Designing a minibinder against CcmA

The target is the cell shape determination protein CcmA from an unclassified Bacteroidota bacterium, possibly a single domain of it.

Target sequence: MAKMIEQEELGGINIIAPGTTLNGDIVTSGDCRIDGTVKGNISSNAKIIIGKNGSLEGDVKCKSIDIEGFVKANINATDLLCLKSTANLIGNIHVGKISIEPGANFAGSCTMQSTNTKSV

Starting binder: SDYVYITFGDVTLKIPAKNNPTFDIRASIEKDDDDEPYHLLTIKRKGKVVALALYKNGEVKILYQEQ

Predicted complex (target, then binder):
């Protein structure tokens, strides 16, 4: 249950621990760390981290995403997608900045959009 | 800005962002004819191909470019 009572707490951290399988969607304003398996969509207003042992299959919307594990997804990140050296990514990406560490595996299309911040 | 950025190791490619370009991107670990491993980044758009090889010593080689 979201415990936000109009406090300054801007979403907590959401963690899917190793050995957990979630079949369903995550909708949050906060950060997510996936060290288990998620089959479904993730929508976050913040950062998503797919840990080295994490696995995600589904669509992703986020501000930024760091991938160390396995992802099969269409990803829309408004800021940055980072593929760490252990990453395996399959899918189509919309993002303005992509960072690929040597060692990463990626195959897909990347539609790149400059960040437009007319209204800060 | 008029640019989008692809970073591979310490190399950053600055690419014009006009009309939200779409690239076919592949990143993989490969071996050359001497079994020396390298990290390959291939970027392809509308017949134009850039391939960069990054070796363990940090050396970056451009394998080829096409029109």
């Amino acid at each position: 249950m979201a415990k936000m009572i109009e406090q300054e707490e801007l979403g907590g951290i959401n963690i899917i621990a190793p050995g957990t399988t979630l079949n369903g969607d995550i909708v949050t304003s906060g950060d997510c760390r996936i060290d288990g398996t998620v089959k479904g969509n993730i929508s976050s207003n913040a950062k998503i981290i797919i840990g080295k042992n994490g696995s995600l299959e589904g669509d992703v919307k986020c501000k930024s995403i760091d991938i160390e594990g396995f992802v099969k997804a269409n990803i829309n990140a408004t800021d940055l997608l980072c593929l760490k050296s252990t990453a395996n990514l399959i899918g189509n990406i919309h993002v303005g900045k992509i960072s690929i560490e040597p060692g990463a595996n990626f195959a897909g299309s990347c539609t790149m959009q400059s960040t437009n911040t007319k209204s800060v | 800005s008029d640019y989008v950025y692809i970073t591979f190791g310490d190399v950053t490619l600055k690419i014009p962002a006009k009309n939200n370009p779409t690239f076919d991107i592949r990143a993989s670990i490969e071996k050359d004819d001497d079994d020396e491993p390298y990290h390959l980044l291939t970027i392809k758009r509308k017949g134009k191909v850039v391939a960069l090889a990054l070796y363990k010593n940090g050396e970056v080689k451009i394998l080829y470019q096409e029109q």

All structures and changes in binding described here are a model's predictions, not experimental observations.

How do the binder substitutions Tyr5Arg and Ile25Val compare with the starting design, our first incumbent (the best design so far)?

Prediction: The mutant ranks far worse. In the incumbent, Tyr5 in strand 1 forms backbone hydrogen bonds with target Gly96 and Ile98. Ile25 in strand 3 bonds to target Gly108 through its backbone and packs against target Phe106 and Cys110. The mutant cannot be placed reliably. Valine may leave a gap, and arginine may be repelled by target Lys97.

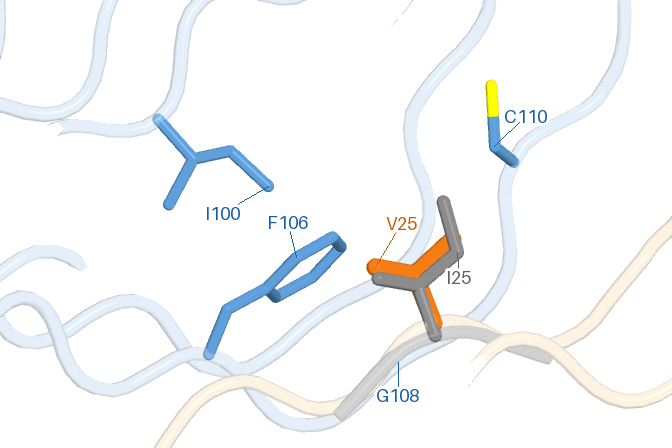
Ile25Val near target Ile100, Phe106, Gly108 and Cys110, with the old side chain gray, the new one orange and the target's residues blue. Here and below, any dashes link polar atoms that lie close in one sampled model; the text goes by what most predictions agree on, which may be fewer bonds.

What happens with Phe23His and Arg26Ile, both in strand 3?

Prediction: A large loss, with no dependable binding position. Phe23 pairs its backbone with target Cys110 and rests its ring on target Met112, while Arg26 lies against target Ala107. Histidine is probably too polar a partner for methionine, though losing the arginine could also matter.

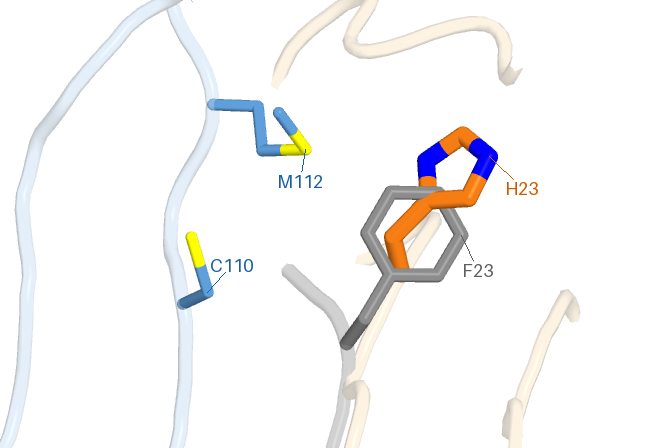
Phe23His, overlaid on the incumbent's pose, with target Cys110 and Met112.

What is the effect of Arg45Gln in strand 4 and Lys46Asp in the following loop?

Prediction: This mutant ranks better and becomes the incumbent, so both substitutions carry forward. Neither position has a lasting contact with the target before or after. Elsewhere, binder Ser1 and Tyr5 lose hydrogen bonds to target Ser114 and Ile98, respectively. The contacts do not explain the gain, which might reflect the binder's more negative charge.

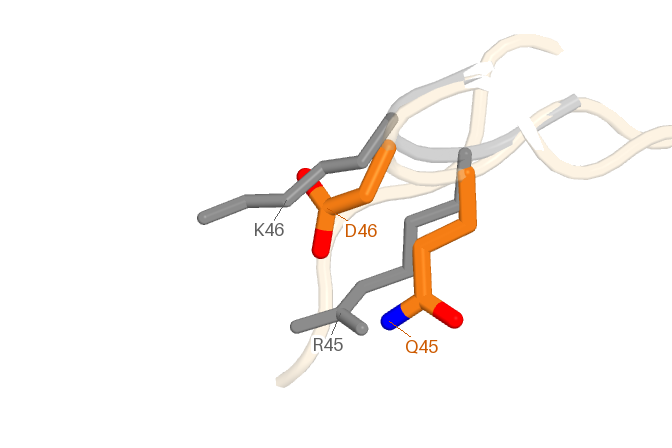
Arg45Gln and Lys46Asp, with no target residue close enough to draw.

How does Ile25Val fare together with Ala27Ser?

Prediction: The pair is expected to hurt badly. Ala27 continues the strand pairing beyond Ile25 with a backbone hydrogen bond to target Phe106, but the mutant has no trustworthy docked structure. Both changes make this stretch less hydrophobic. Valine at 25 has now featured in two large losses, which casts suspicion on it without isolating it.

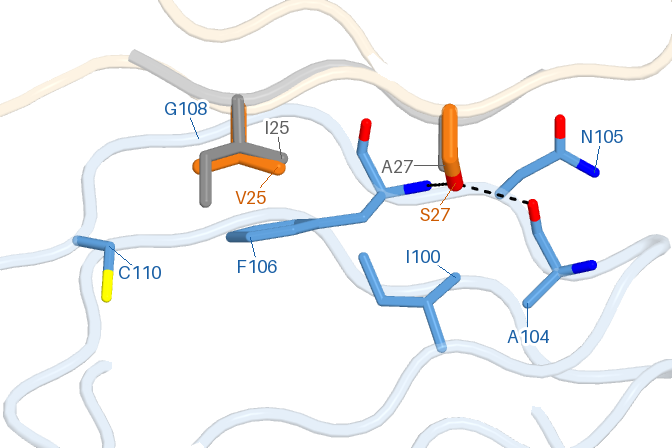
Ile25Val and Ala27Ser with target Ile100, Phe106, Gly108 and Cys110.

What follows from the loop substitutions Gly9Gln and Pro21Asp?

Prediction: The mutant ranks far below the incumbent, and its placement is uncertain. Gly9 and Pro21 make backbone hydrogen bonds with target Ile100 and Met112, respectively. Glycine permits unusual backbone angles and proline restricts them, so replacing either could disturb the loop shapes that present these bonds.

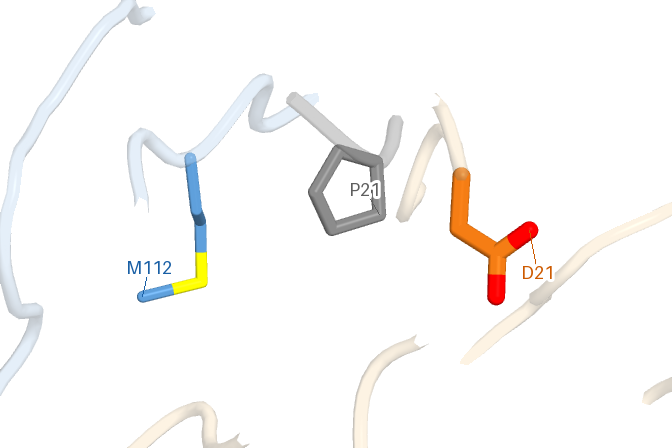
Pro21Asp, overlaid on the incumbent's pose, with target Met112.

What do Tyr3Leu and Phe23Ile do?

Prediction: They bring a large loss. Tyr3 in strand 1 only grazes target Ser114, whereas Phe23 lies against target Met112. No reliable complex emerges for the mutant. Isoleucine keeps position 23 hydrophobic but lacks the flat aromatic face that often suits methionine, a possible cause that cannot be separated from the change at 3.

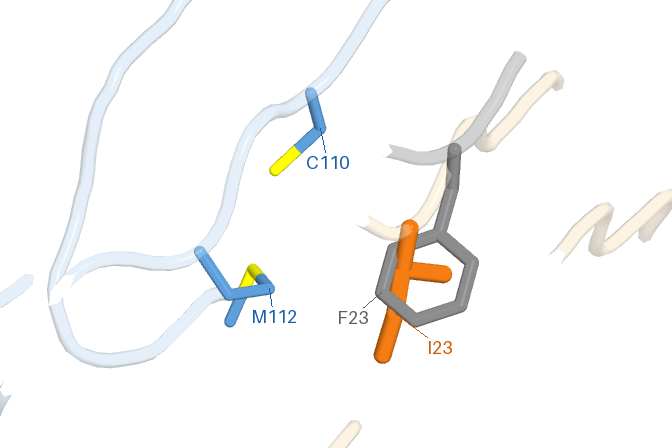
Phe23Ile with target Cys110 and Met112.

How does the binder respond to Phe23Val and Ile29Ser?

Prediction: It ranks worse. Val23 keeps the backbone bond to target Cys110 but loses the packing on target Met112, as does binder Ile6. Ile29 in strand 3 packed on target Gly103, whereas serine only brushes that residue and target Asn105. Binder Tyr5 gains backbone bonds to target Gly96 and Ile98 and packs on target Lys97, but this apparently cannot offset the lost hydrophobic cover.

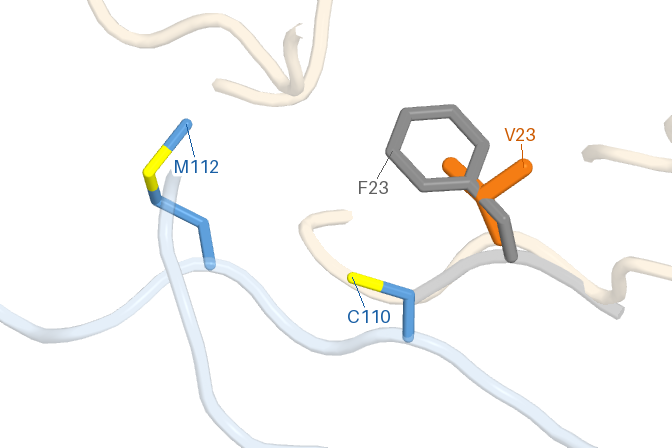
Phe23Val with target Cys110 and Met112.

Where do Val4Leu and Ile25Lys leave the design?

Prediction: It ranks far worse, with no credible binding arrangement. In the incumbent, Val4 in strand 1 packs against target Met112 and Ser114, and leucine could fit differently there. Lysine at 25 would bring a charge up against target Phe106 and Cys110, a nonpolar surface with little to stabilize it.

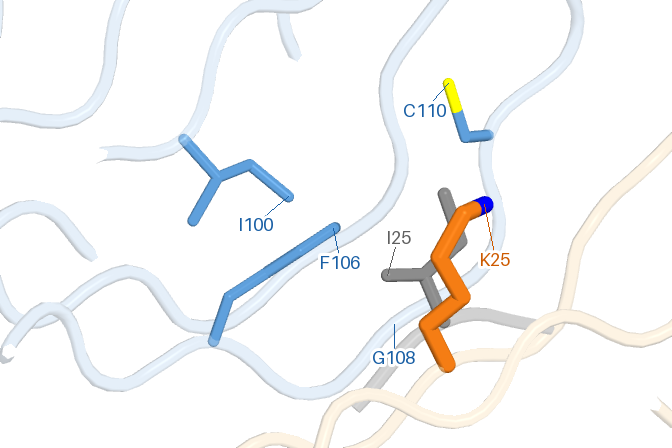
Ile25Lys, overlaid on the incumbent's pose, with target Ile100, Phe106, Gly108 and Cys110.

What comes of Ile25Met and Ala27Tyr?

Prediction: The loss is large, and the mutant's position on the target is unresolved. Methionine is hydrophobic but lacks the branched shape that Ile25 sets against target Phe106 and Cys110. Tyrosine is far bulkier than Ala27 and might crowd the backbone pairing with target Phe106. Either could be responsible.

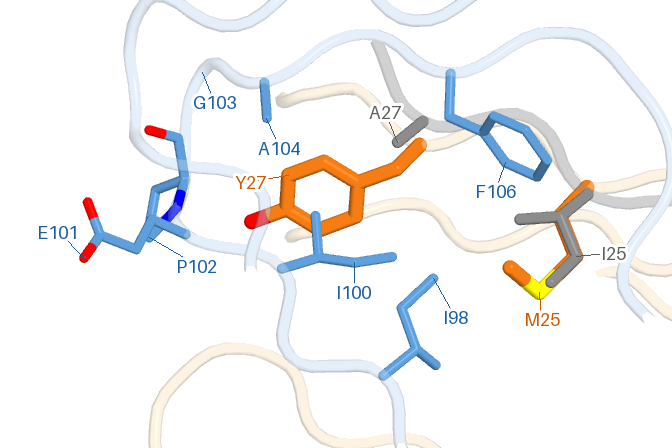
Ile25Met and Ala27Tyr with target Ile98, Ile100 and Glu101 through Ala104, plus Phe106.

How do Val4Thr and Phe23Trp compare with the incumbent?

Prediction: They are expected to hurt considerably. Val4 and Phe23 both pack on target Met112, and the model finds no convincing placement once they are replaced. Threonine adds a polar hydroxyl to that contact, while tryptophan stays aromatic but may be too large.

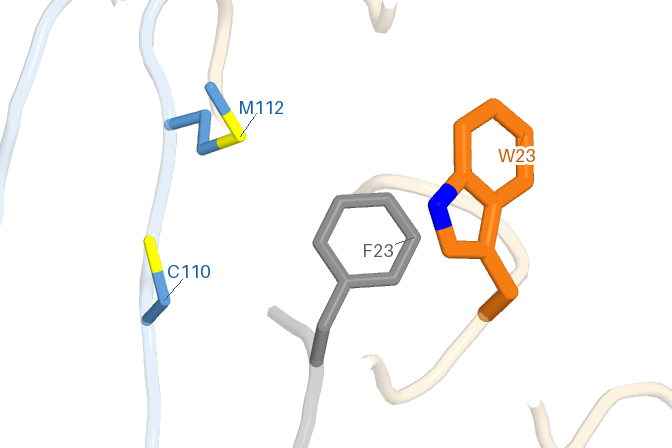
Phe23Trp, overlaid on the incumbent's pose, with target Cys110 and Met112.

What is the result of Tyr5Glu with Ile6Val?

Prediction: This mutant falls far down the ranking and lacks a reliable docked structure. Tyr5 now makes only glancing contact with target Lys97, Ile98 and Met112, but its strand 1 neighbor Ile6 packs against the latter two. Shortening Ile6 may loosen that hydrophobic cluster, although the pair alone cannot show which substitution matters.

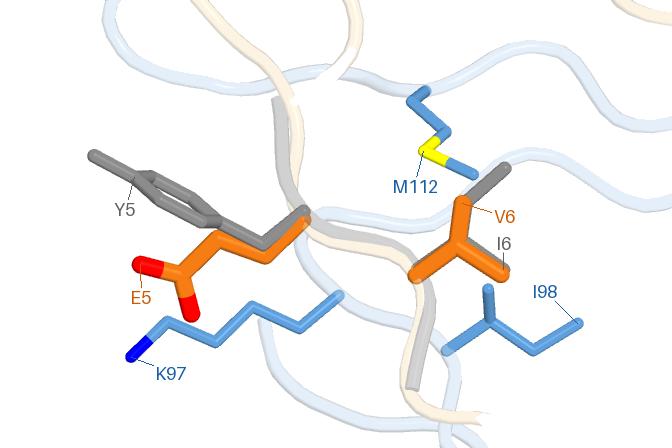
Tyr5Glu and Ile6Val with target Lys97, Ile98 and Met112.

What is the result of Tyr5Glu with Phe23Tyr?

Prediction: A large gain makes this the new incumbent, and both substitutions are kept. Glu5 replaces tyrosine's light contacts with a salt bridge to target Lys97. Tyr23 preserves the backbone bond to target Cys110 and the ring against target Met112. Binder Asn19 gains a backbone hydrogen bond to target Ser114, and binder Tyr55 takes over from Leu54 in packing on target Pro102.

Charge pairing is a plausible benefit, but neither substitution was tested alone. Since Glu5 is tolerated here, the previous mutant's loss more likely involves Ile6Val.

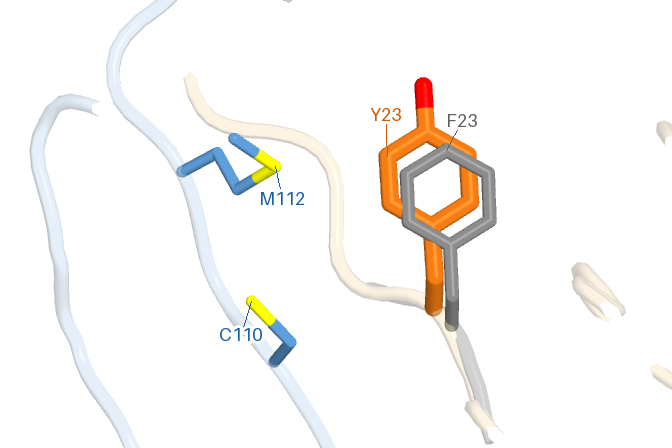
Phe23Tyr with target Cys110 and Met112.

What happens with Gly9Lys and Arg26Asn?

Prediction: The mutant ranks far worse and cannot be positioned with any certainty. Arg26 now only skims target Phe106 and Ala107, while Gly9 still bonds to the backbone of target Ile100. As with glutamine earlier, a side chain at 9 may strain the loop. Asparagine, which tends to disfavor strands, could contribute too.

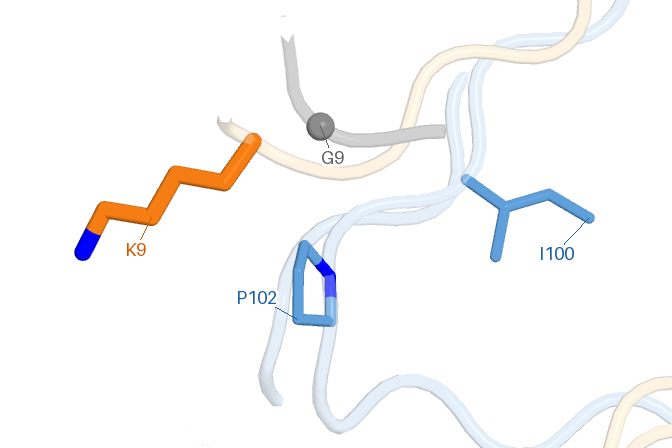
Gly9Lys with target Ile100 and Pro102.

How do Phe8Glu and Lys18Glu fare?

Prediction: They produce a large loss and leave the binding mode undetermined. Phe8 in strand 1 packs on target Ile100 and Pro102, whereas Lys18, in a loop, hardly reaches target Ser114. Replacing the ring with a charge on that nonpolar patch, near target Glu101, seems the likelier cause.

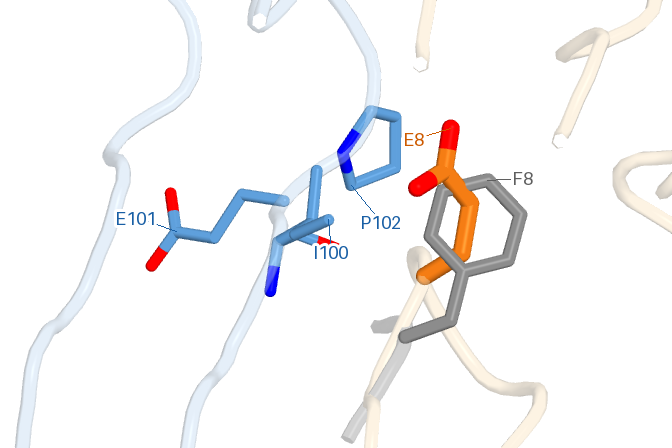
Phe8Glu with target Ile100, Glu101 and Pro102.

What is the effect of Asn19His and Tyr55Trp?

Prediction: The ranking is essentially unchanged, and the incumbent stays. The loop's backbone bond from Asn19 to target Ser114 fades to a light touch with histidine. In strand 5, Trp55 packs on target Pro102 as tyrosine did, consistent with proline's liking for aromatic rings. Both positions may be tolerant, or the effects may cancel.

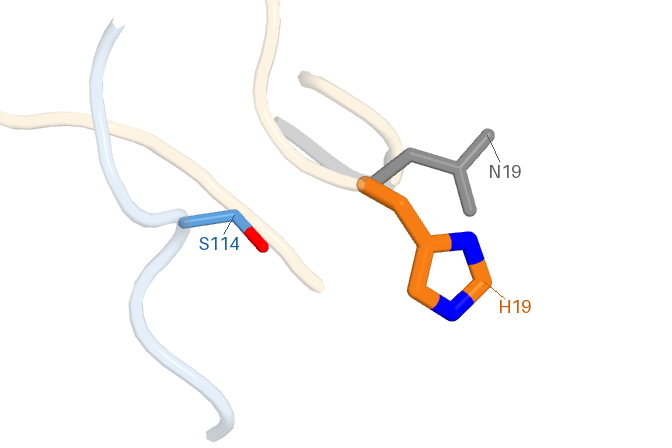
Asn19His with target Ser114.

What do Ser28Ala and Ile29Val in strand 3 do?

Prediction: They are expected to hurt a great deal. Local contacts hardly explain it: Ala28 brushes target Ala104 and Asn105 as serine did, and Val29 still packs on target Gly103. However, binder Phe8 and Tyr55 both lose their packing on target Pro102, and binder Asn19 loses its bond to target Ser114. The smaller side chains may shift how the binder sits.

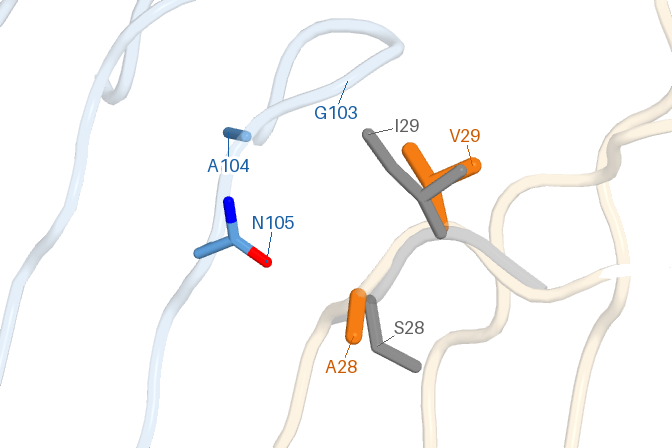
Ser28Ala and Ile29Val with target Gly103, Ala104 and Asn105.

How does the binder respond to Glu5Met and Ile6Trp?

Prediction: It ranks far worse. Met5 gives up the salt bridge to target Lys97 and only grazes target Met112. Trp6 keeps Ile6's packing on target Ile98 but not on Met112. Binder Tyr3 loses backbone bonding to target Thr115, and binder Val4 and Asn19 lose their packing and hydrogen bond, respectively, with target Ser114. The lost charge pair and the bulky ring may both unsettle this end of the interface.

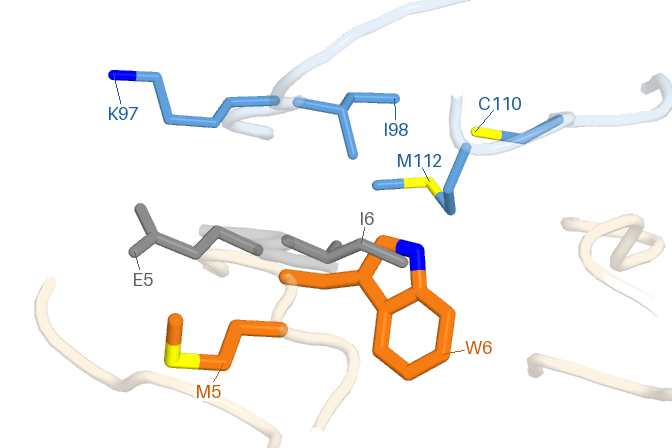
Glu5Met and Ile6Trp with target Lys97, Ile98, Cys110 and Met112.

The best design overall carries Tyr5Glu, Phe23Tyr, Arg45Gln and Lys46Asp. It ranks far better than the start, and its interface is predicted with confidence.

Final binder: SDYVEITFGDVTLKIPAKNNPTYDIRASIEKDDDDEPYHLLTIKQDGKVVALALYKNGEVKILYQEQ

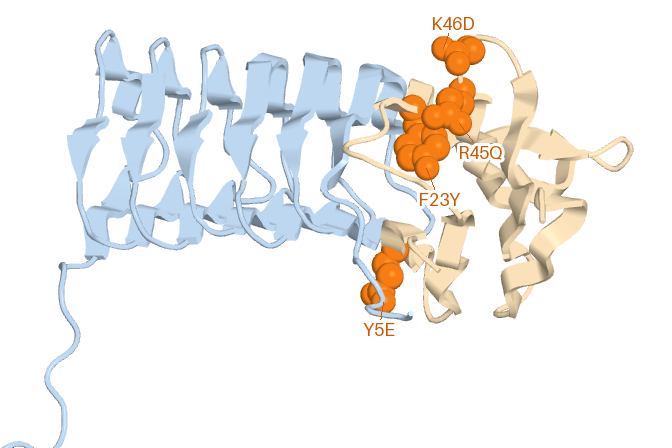
The final complex, with the target pale blue, the binder pale orange and side chains that differ from the start as orange spheres.

For this target, the predictions favor a binder that pairs its backbone with two stretches of strand. Binder Thr7 and Gly9 bond along target Ile98 to Ile100, while binder Pro21, Tyr23, Ile25 and Ala27 follow target Met112 back to Phe106. Binder Thr22 adds a hydrogen bond to target Thr111, and binder His39 one to the backbone of target Gly103.

Around that framework, the favored side chains are closely fitted and mostly hydrophobic. Val4, Ile6 and a six-membered aromatic ring at 23 cover target Met112, and Ile25 meets target Phe106 and Cys110. Aromatic residues at 8 and 55 lie against target Pro102, with Ile29 on target Gly103. An acidic residue at 5 complements target Lys97.

The predictions argue against shrinking or enlarging the interface isoleucines, placing charges on the nonpolar patches, or replacing Gly9. Because every mutant carried two substitutions, these single-position preferences remain inferences.